# Mutating a minibinder against methionine–tRNA ligase

The target was methionine–tRNA ligase, possibly a single domain of it.

Target sequence: MEVSFEDFKKMDIRVGKIIKVEEPEGSKTMLKMTVDFGNEQRIAMAGLKNYYKPEDFIDKKFVFILNLERKKFLGIESECMILAADNEKGDVVLIRPEKEIEVGSRIR

Starting binder sequence: GYREVVERYKRVLEEVRRRPRDRELLERAVREMEAAFREAGADALTLERIEELRGLEAIQAFDARAMIDDLAARLDR

All structures and effects on binding described here were computed, and none was tested in the laboratory.

## The binder's helices and connecting loop

The first design combined Arg17Lys in the binder's first helix, Glu52Asp in its third and Phe62Pro in its fourth, and it ranked worse than the start. Neither sequence could be placed reliably on the target, so there were no contacts to compare. Proline lacks a backbone NH and can disturb a helix, but the loss could not be traced to any one mutation.

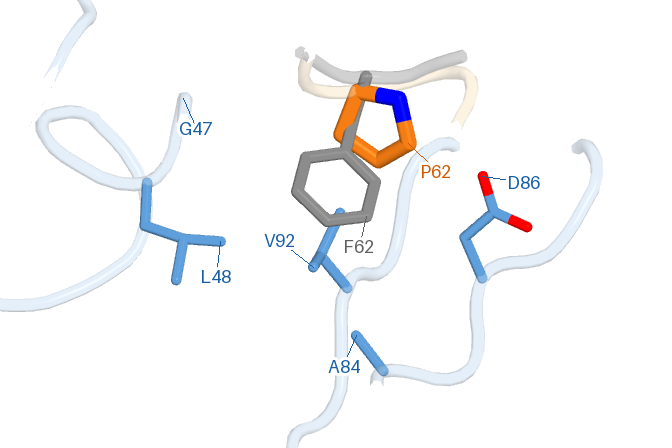
Phe62Pro near the target's Gly47, Leu48, Ala84, Asp86 and Val92, with the old side chain in gray, the new one in orange and target residues in blue. These views use one predicted model apiece and draw its polar contacts as dashes; a bond that most other predictions lack is treated as absent in the text.

Arg49Glu with Gln60Ile weakened predicted binding. The former reversed a charge in the third helix, and the latter put a branched hydrocarbon side chain in the loop leading to the fourth. The binder's position remained uncertain, leaving the cause unclear.

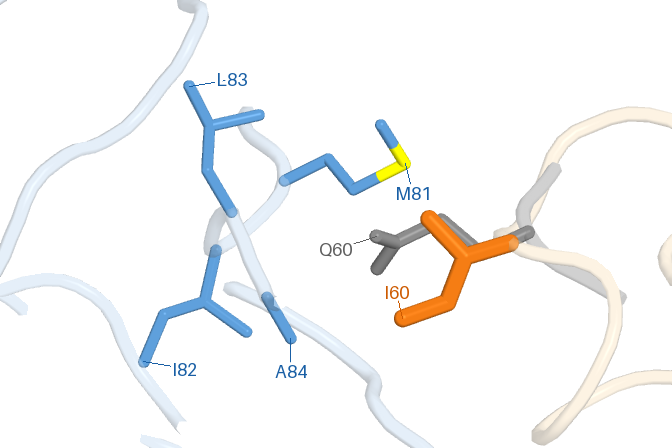
Gln60Ile with the target's Met81, Ile82, Leu83 and Ala84.

Arg54Ser, Gln60Lys and Ala66Leu together ranked worse than the start. In effect, they moved a positive charge along that loop and added bulk to the fourth helix. No dependable interface appeared that could show which change mattered.

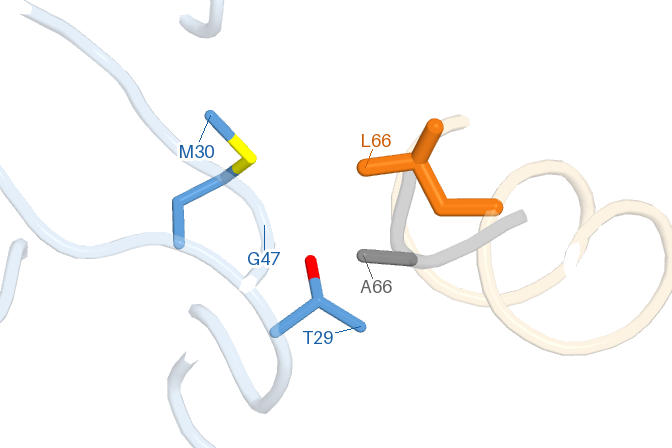
Ala66Leu with the target's Thr29, Met30 and Gly47.

Pairing Arg18Lys with Ala66Glu gave weaker predicted binding. The lysine preserved a positive charge in the first helix, whereas the glutamate replaced a methyl group with a longer, acidic side chain. Neither had contacts that could be trusted.

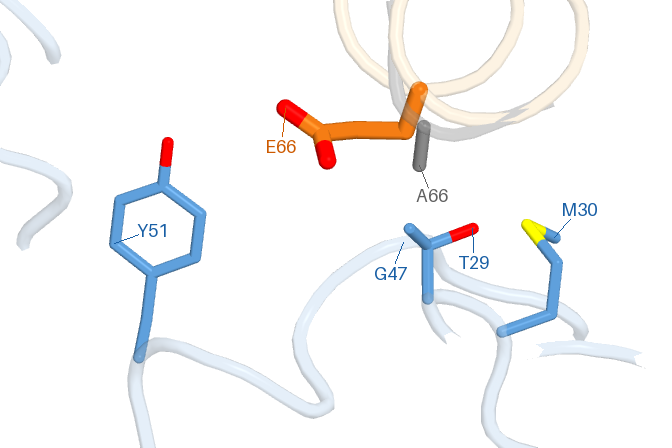
Ala66Glu with the target's Thr29, Met30, Gly47 and Tyr51.

## Along the binder's fourth helix

Ala66Leu on its own ranked worse. Both leucine and alanine suit a helix, so the extra bulk was a more likely problem than helix preference. That would fit all the designs that enlarged position 66, although no reliable model showed a clash.

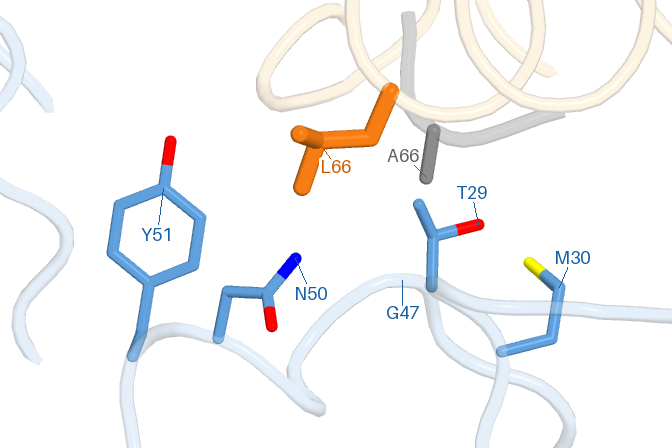
Ala66Leu with the target's Thr29, Met30, Gly47, Asn50 and Tyr51.

With Asp63Phe, predicted binding was weaker than at the start. A small hydrogen-bond acceptor became a large nonpolar ring. The binder still had no settled position, so the added hydrophobic surface was not enough to define an interface.

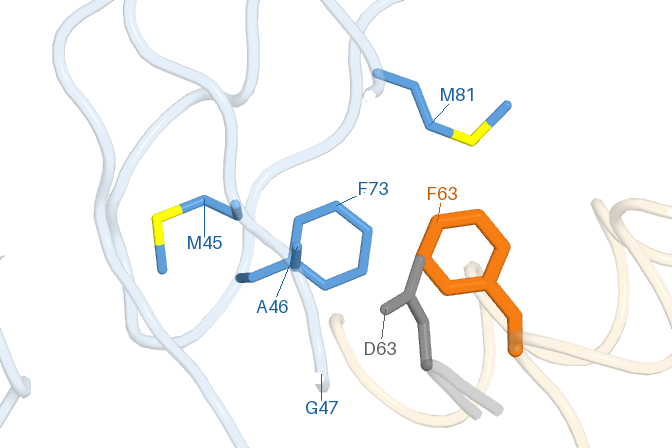
Asp63Phe with the target's Met45, Ala46, Gly47, Phe73 and Met81.

A design carrying Arg18Gln, Glu52Arg and Phe62Leu ranked worse. It removed a charge from the first helix, reversed one in the third and gave up an aromatic ring in the fourth. Without a credible model of the complex, these effects could not be separated.

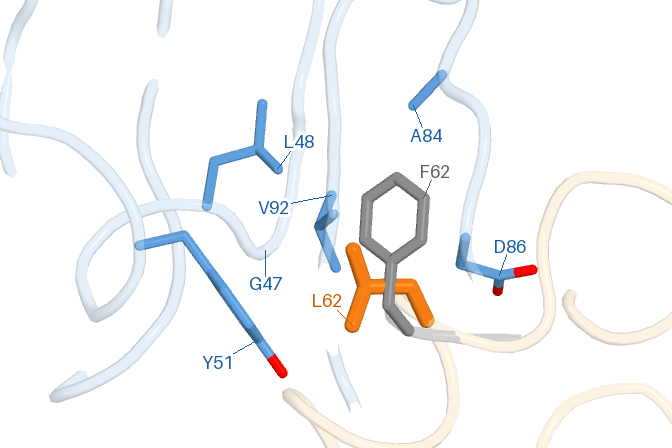
Phe62Leu with the target's Gly47, Leu48, Tyr51, Ala84, Asp86 and Val92.

Gln60Leu and Asp70Glu, made together, weakened predicted binding. The loop became more hydrophobic, and the acid on the fourth helix grew by a methylene group. Even such a conservative swap moves a carboxylate, but no contacts were secure enough to explain the result.

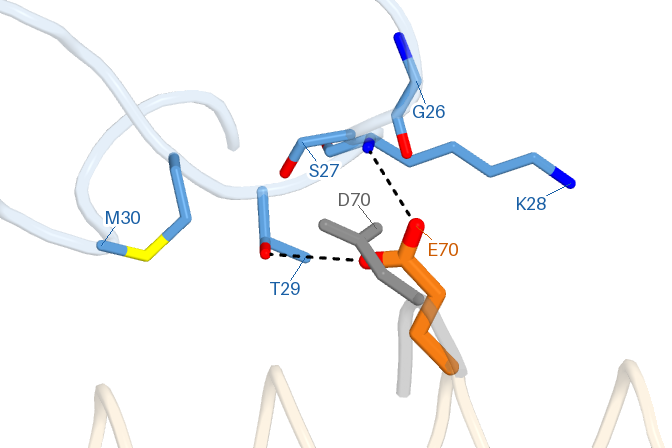
Asp70Glu with the target's Gly26, Ser27, Lys28, Thr29 and Met30.

Arg18Met with Arg54Phe ranked worse. Both mutations traded a positive charge for a hydrophobic side chain, in the first helix and the loop respectively. How the binder met the target stayed unresolved, and the starting sequence remained the best design so far.

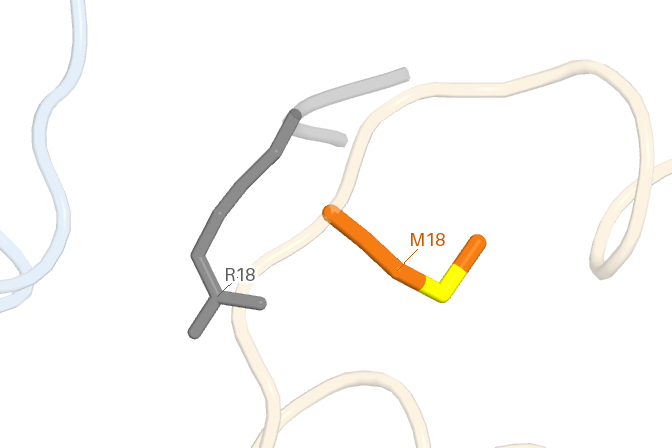
Arg18Met, with the old binder laid onto the new pose and no target residue near enough to draw.

Phe62Tyr made predicted binding far stronger. The binder now took up a well-defined position, with Tyr62 resting against the target's Leu48, Ala84 and Val92. Tyrosine kept a broad ring suited to this nonpolar patch while adding a polar tip. No hydrogen bond from that hydroxyl to the target was seen, so the contacts did not fully explain its advantage over phenylalanine. This single mutation accounted for the gain, and the design became the best so far.

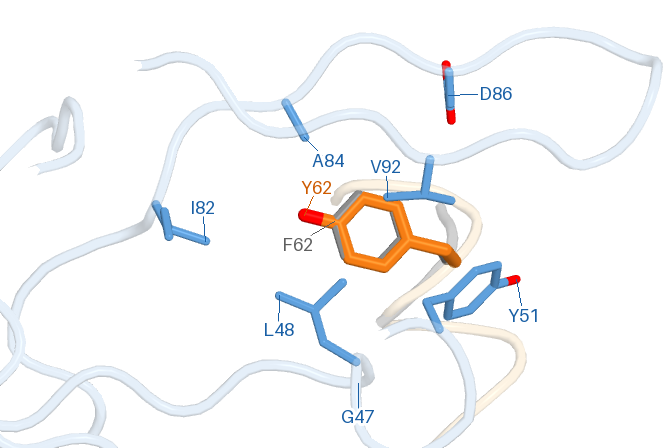
Phe62Tyr with the target's Gly47, Leu48, Tyr51, Ile82, Ala84, Asp86 and Val92.

## Beside the target's Lys28 and Lys71

Ala73Asp, added to the Tyr62 design, ranked far worse. The binder's Ala73 had lain against the target's Lys28, and an acid beside a lysine might have seemed a natural match. Instead, the whole binder lost its reliable placement. Aspartate favors a helix less than alanine does, which may have mattered in this sequence, but the contacts offered no clear explanation.

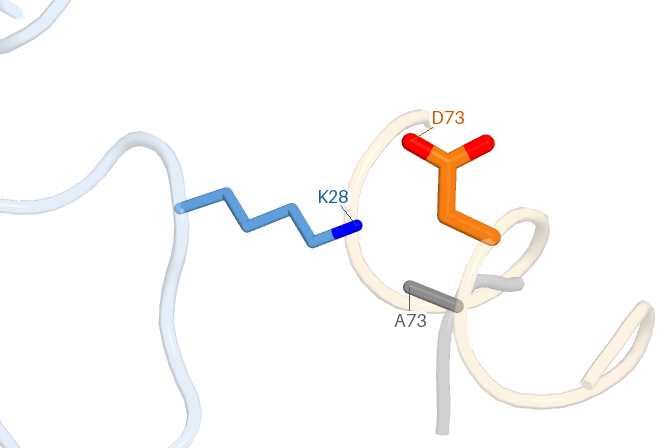
Ala73Asp with the target's Lys28.

Predicted binding was far weaker with Arg54Tyr, Ile59Met and Asp70Asn. In the best design so far, the backbone of binder Arg54 had hydrogen-bonded to target Lys71, and binder Ile59 had leaned on target Lys71 and Phe73. The binder's Asp70 had hydrogen-bonded to the target's Ser27 and Thr29 and to the backbone of Lys28 and Thr29. After the mutations, no dependable arrangement remained.

A carboxylate is well suited to gathering hydroxyl and backbone NH donors from a loop. Asparagine removes the charge and replaces one accepting oxygen with a donor group, making Asp70Asn a plausible cause, though the other two mutations could also have contributed.

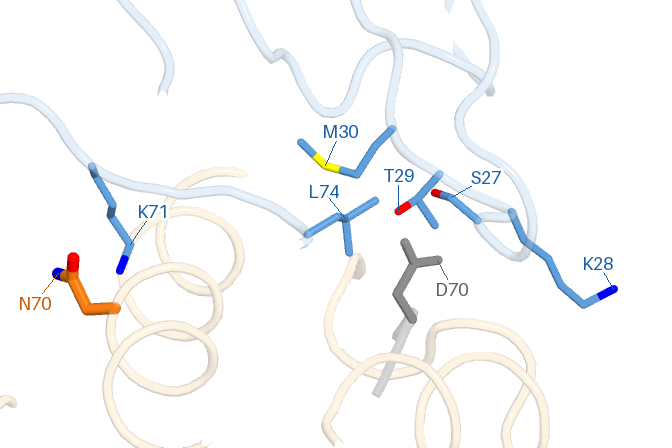
Asp70Asn with the target's Ser27, Lys28, Thr29, Met30, Lys71 and Leu74, with the variant laid onto the earlier design's pose.

## Where the loop joins the fourth helix

Asp63Gln left predicted binding about the same. The binder's Asp63 had hydrogen-bonded to the backbone of target Gly47. The longer glutamine, which can both donate and accept hydrogen bonds, kept that link, reached the backbone of Met45 and lay against the target's Ala46 and Phe73. Meanwhile, binder Tyr62 gained contact with target Gly47 and lost it with Ala84. Richer contacts brought no clear benefit, and the mutation was not kept at this stage.

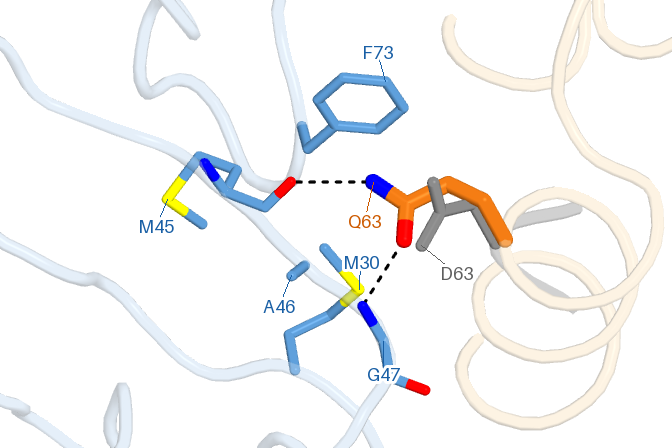
Asp63Gln with the target's Met30, Met45, Ala46, Gly47 and Phe73.

Gln60Pro together with Asp63Gln ranked better than the Tyr62 design. Gln63 made the same contacts as before, and binder Pro60 sat against target Met81, as Gln60 had. Because Asp63Gln alone had been neutral, the comparison pointed to the proline, either by itself or in cooperation with Gln63. Its ring restricts the backbone and may have held the loop in a shape suited to binding. Both mutations were carried forward.

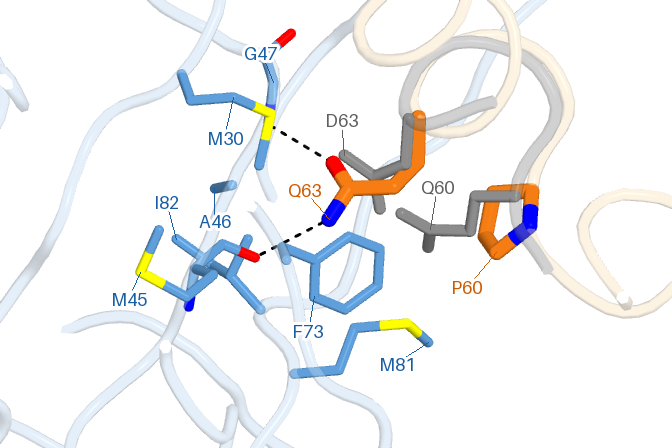
Asp63Gln and Gln60Pro with the target's Met30, Met45, Ala46, Gly47, Phe73, Met81 and Ile82.

Ala61Arg ranked about level with the best design so far. Binder Ala61, at the start of the fourth helix, had made no lasting contact with the target. The arginine only grazed target Glu88, while binder Tyr62 picked up contact with target Gly47. Opposite charges that meet so loosely probably gain little over staying in water, and alanine was retained.

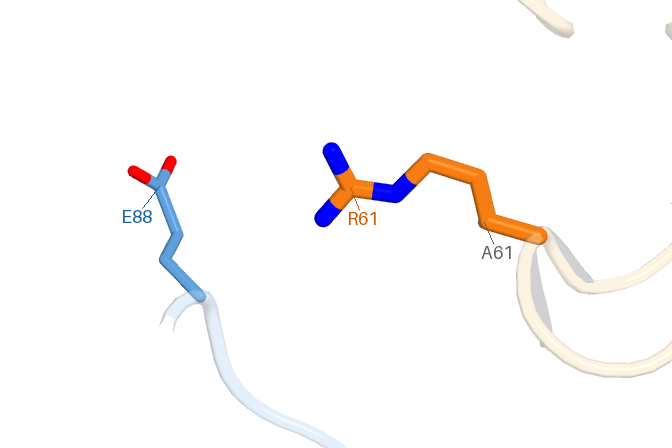
Ala61Arg with the target's Glu88.

The combination of Ile59Leu, Ala73Asp and Asp76Ser strengthened predicted binding. In the preceding best design, binder Ile59 had touched only target Phe73. Leucine, which branches farther from the backbone, also reached target Lys71, whose hydrocarbon stem offers a nonpolar surface. Binder Asp73 lay against target Lys28, as the alanine had, and position 76 made no persistent target contact with either side chain. Elsewhere, binder Glu52 gained contact with target Lys72, and binder Tyr62 with target Gly47.

All three mutations were kept, and none could be credited separately. Ala73Asp had been very damaging earlier, so its effect apparently depended on the surrounding sequence. Pro60, Gln63 or Leu59 may have steadied the complex, or removing the acid at position 76 may have avoided repulsion about a helical turn away.

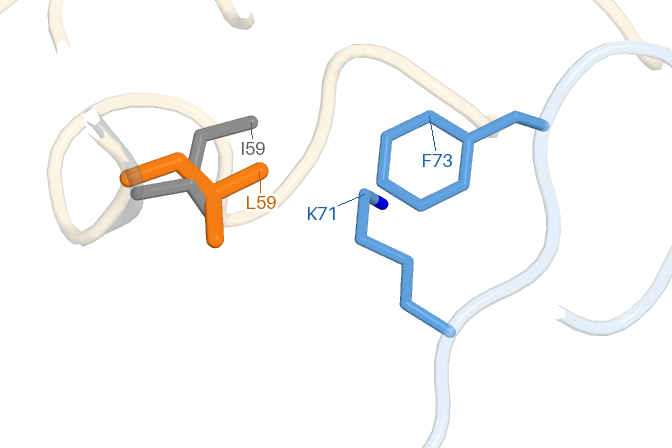
Ile59Leu with the target's Lys71 and Phe73.

## The third helix and the target's Lys71–Gly75 loop

Glu52Lys ranked far worse than the best design so far. The binder's Glu52 had nestled against target Lys72, Phe73 and Leu74, hydrogen-bonding to the backbone of Leu74 and Gly75 while its own backbone bonded to Lys71. The lysine merely brushed Lys72. The damage spread: binder Arg54 and Leu56 both lost their hold on target Lys71, and binder Arg49 no longer lay against target Leu74, although it gained a hydrogen bond to the backbone of target Gly26.

A lysine side chain cannot accept hydrogen bonds from backbone NH groups, and it brought positive charge to a loop already bearing lysines. Both effects probably helped loosen this side of the interface, and the mutation was dropped.

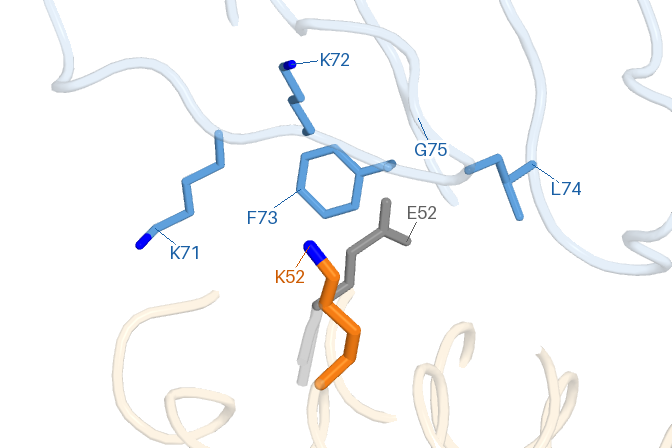
Glu52Lys with the target's Lys71, Lys72, Phe73, Leu74 and Gly75.

## The interface as a whole

The best design overall carried Ile59Leu, Gln60Pro, Phe62Tyr, Asp63Gln, Ala73Asp and Asp76Ser. It ranked far better than the start and had a confidently predicted interface.

Final binder sequence: GYREVVERYKRVLEEVRRRPRDRELLERAVREMEAAFREAGADALTLERIEELRGLEALPAYQARAMIDDLADRLSR

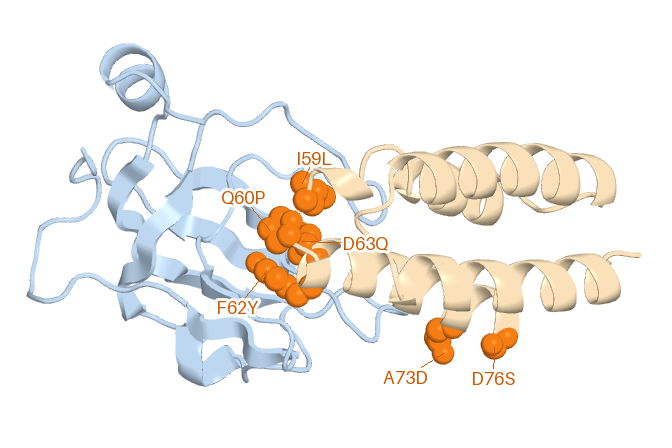
The whole final complex, with the target in pale blue, the binder in pale orange and the side chains that differ from the start as orange spheres.

The predictions favored tyrosine at binder position 62, finally set against the target's Gly47, Leu48 and Val92. They also favored two acids facing target loops: Glu52 at Lys71–Gly75 and Asp70 at Ser27–Thr29. The evidence was more direct for Glu52, since position 70 was never mutated alone.

Between these anchors, the favored design supplied nonpolar side chains. Binder Leu56 and Leu59 covered target Lys71, with Leu59 also reaching Phe73. Binder Met67 met target Met30, Phe73 and Leu74, and the rigid Pro60 met target Met81. A small Ala66 fitted against target Thr29 and Gly47. Polar binder residues engaged the target's backbone, with Gln63 at Met45 and Gly47, Arg49 at Leu74 and Arg77 at Gly26, although not every such contact was shown to help.

The predictions argued against a positive charge at binder position 52 and, more tentatively, against bulk at 66, a nonpolar ring at 63, or altering the aspartate at 70. They gave little reason to add a charge just because an opposite one lay nearby: Arg61 changed little, and Asp73 was tolerated only alongside other mutations.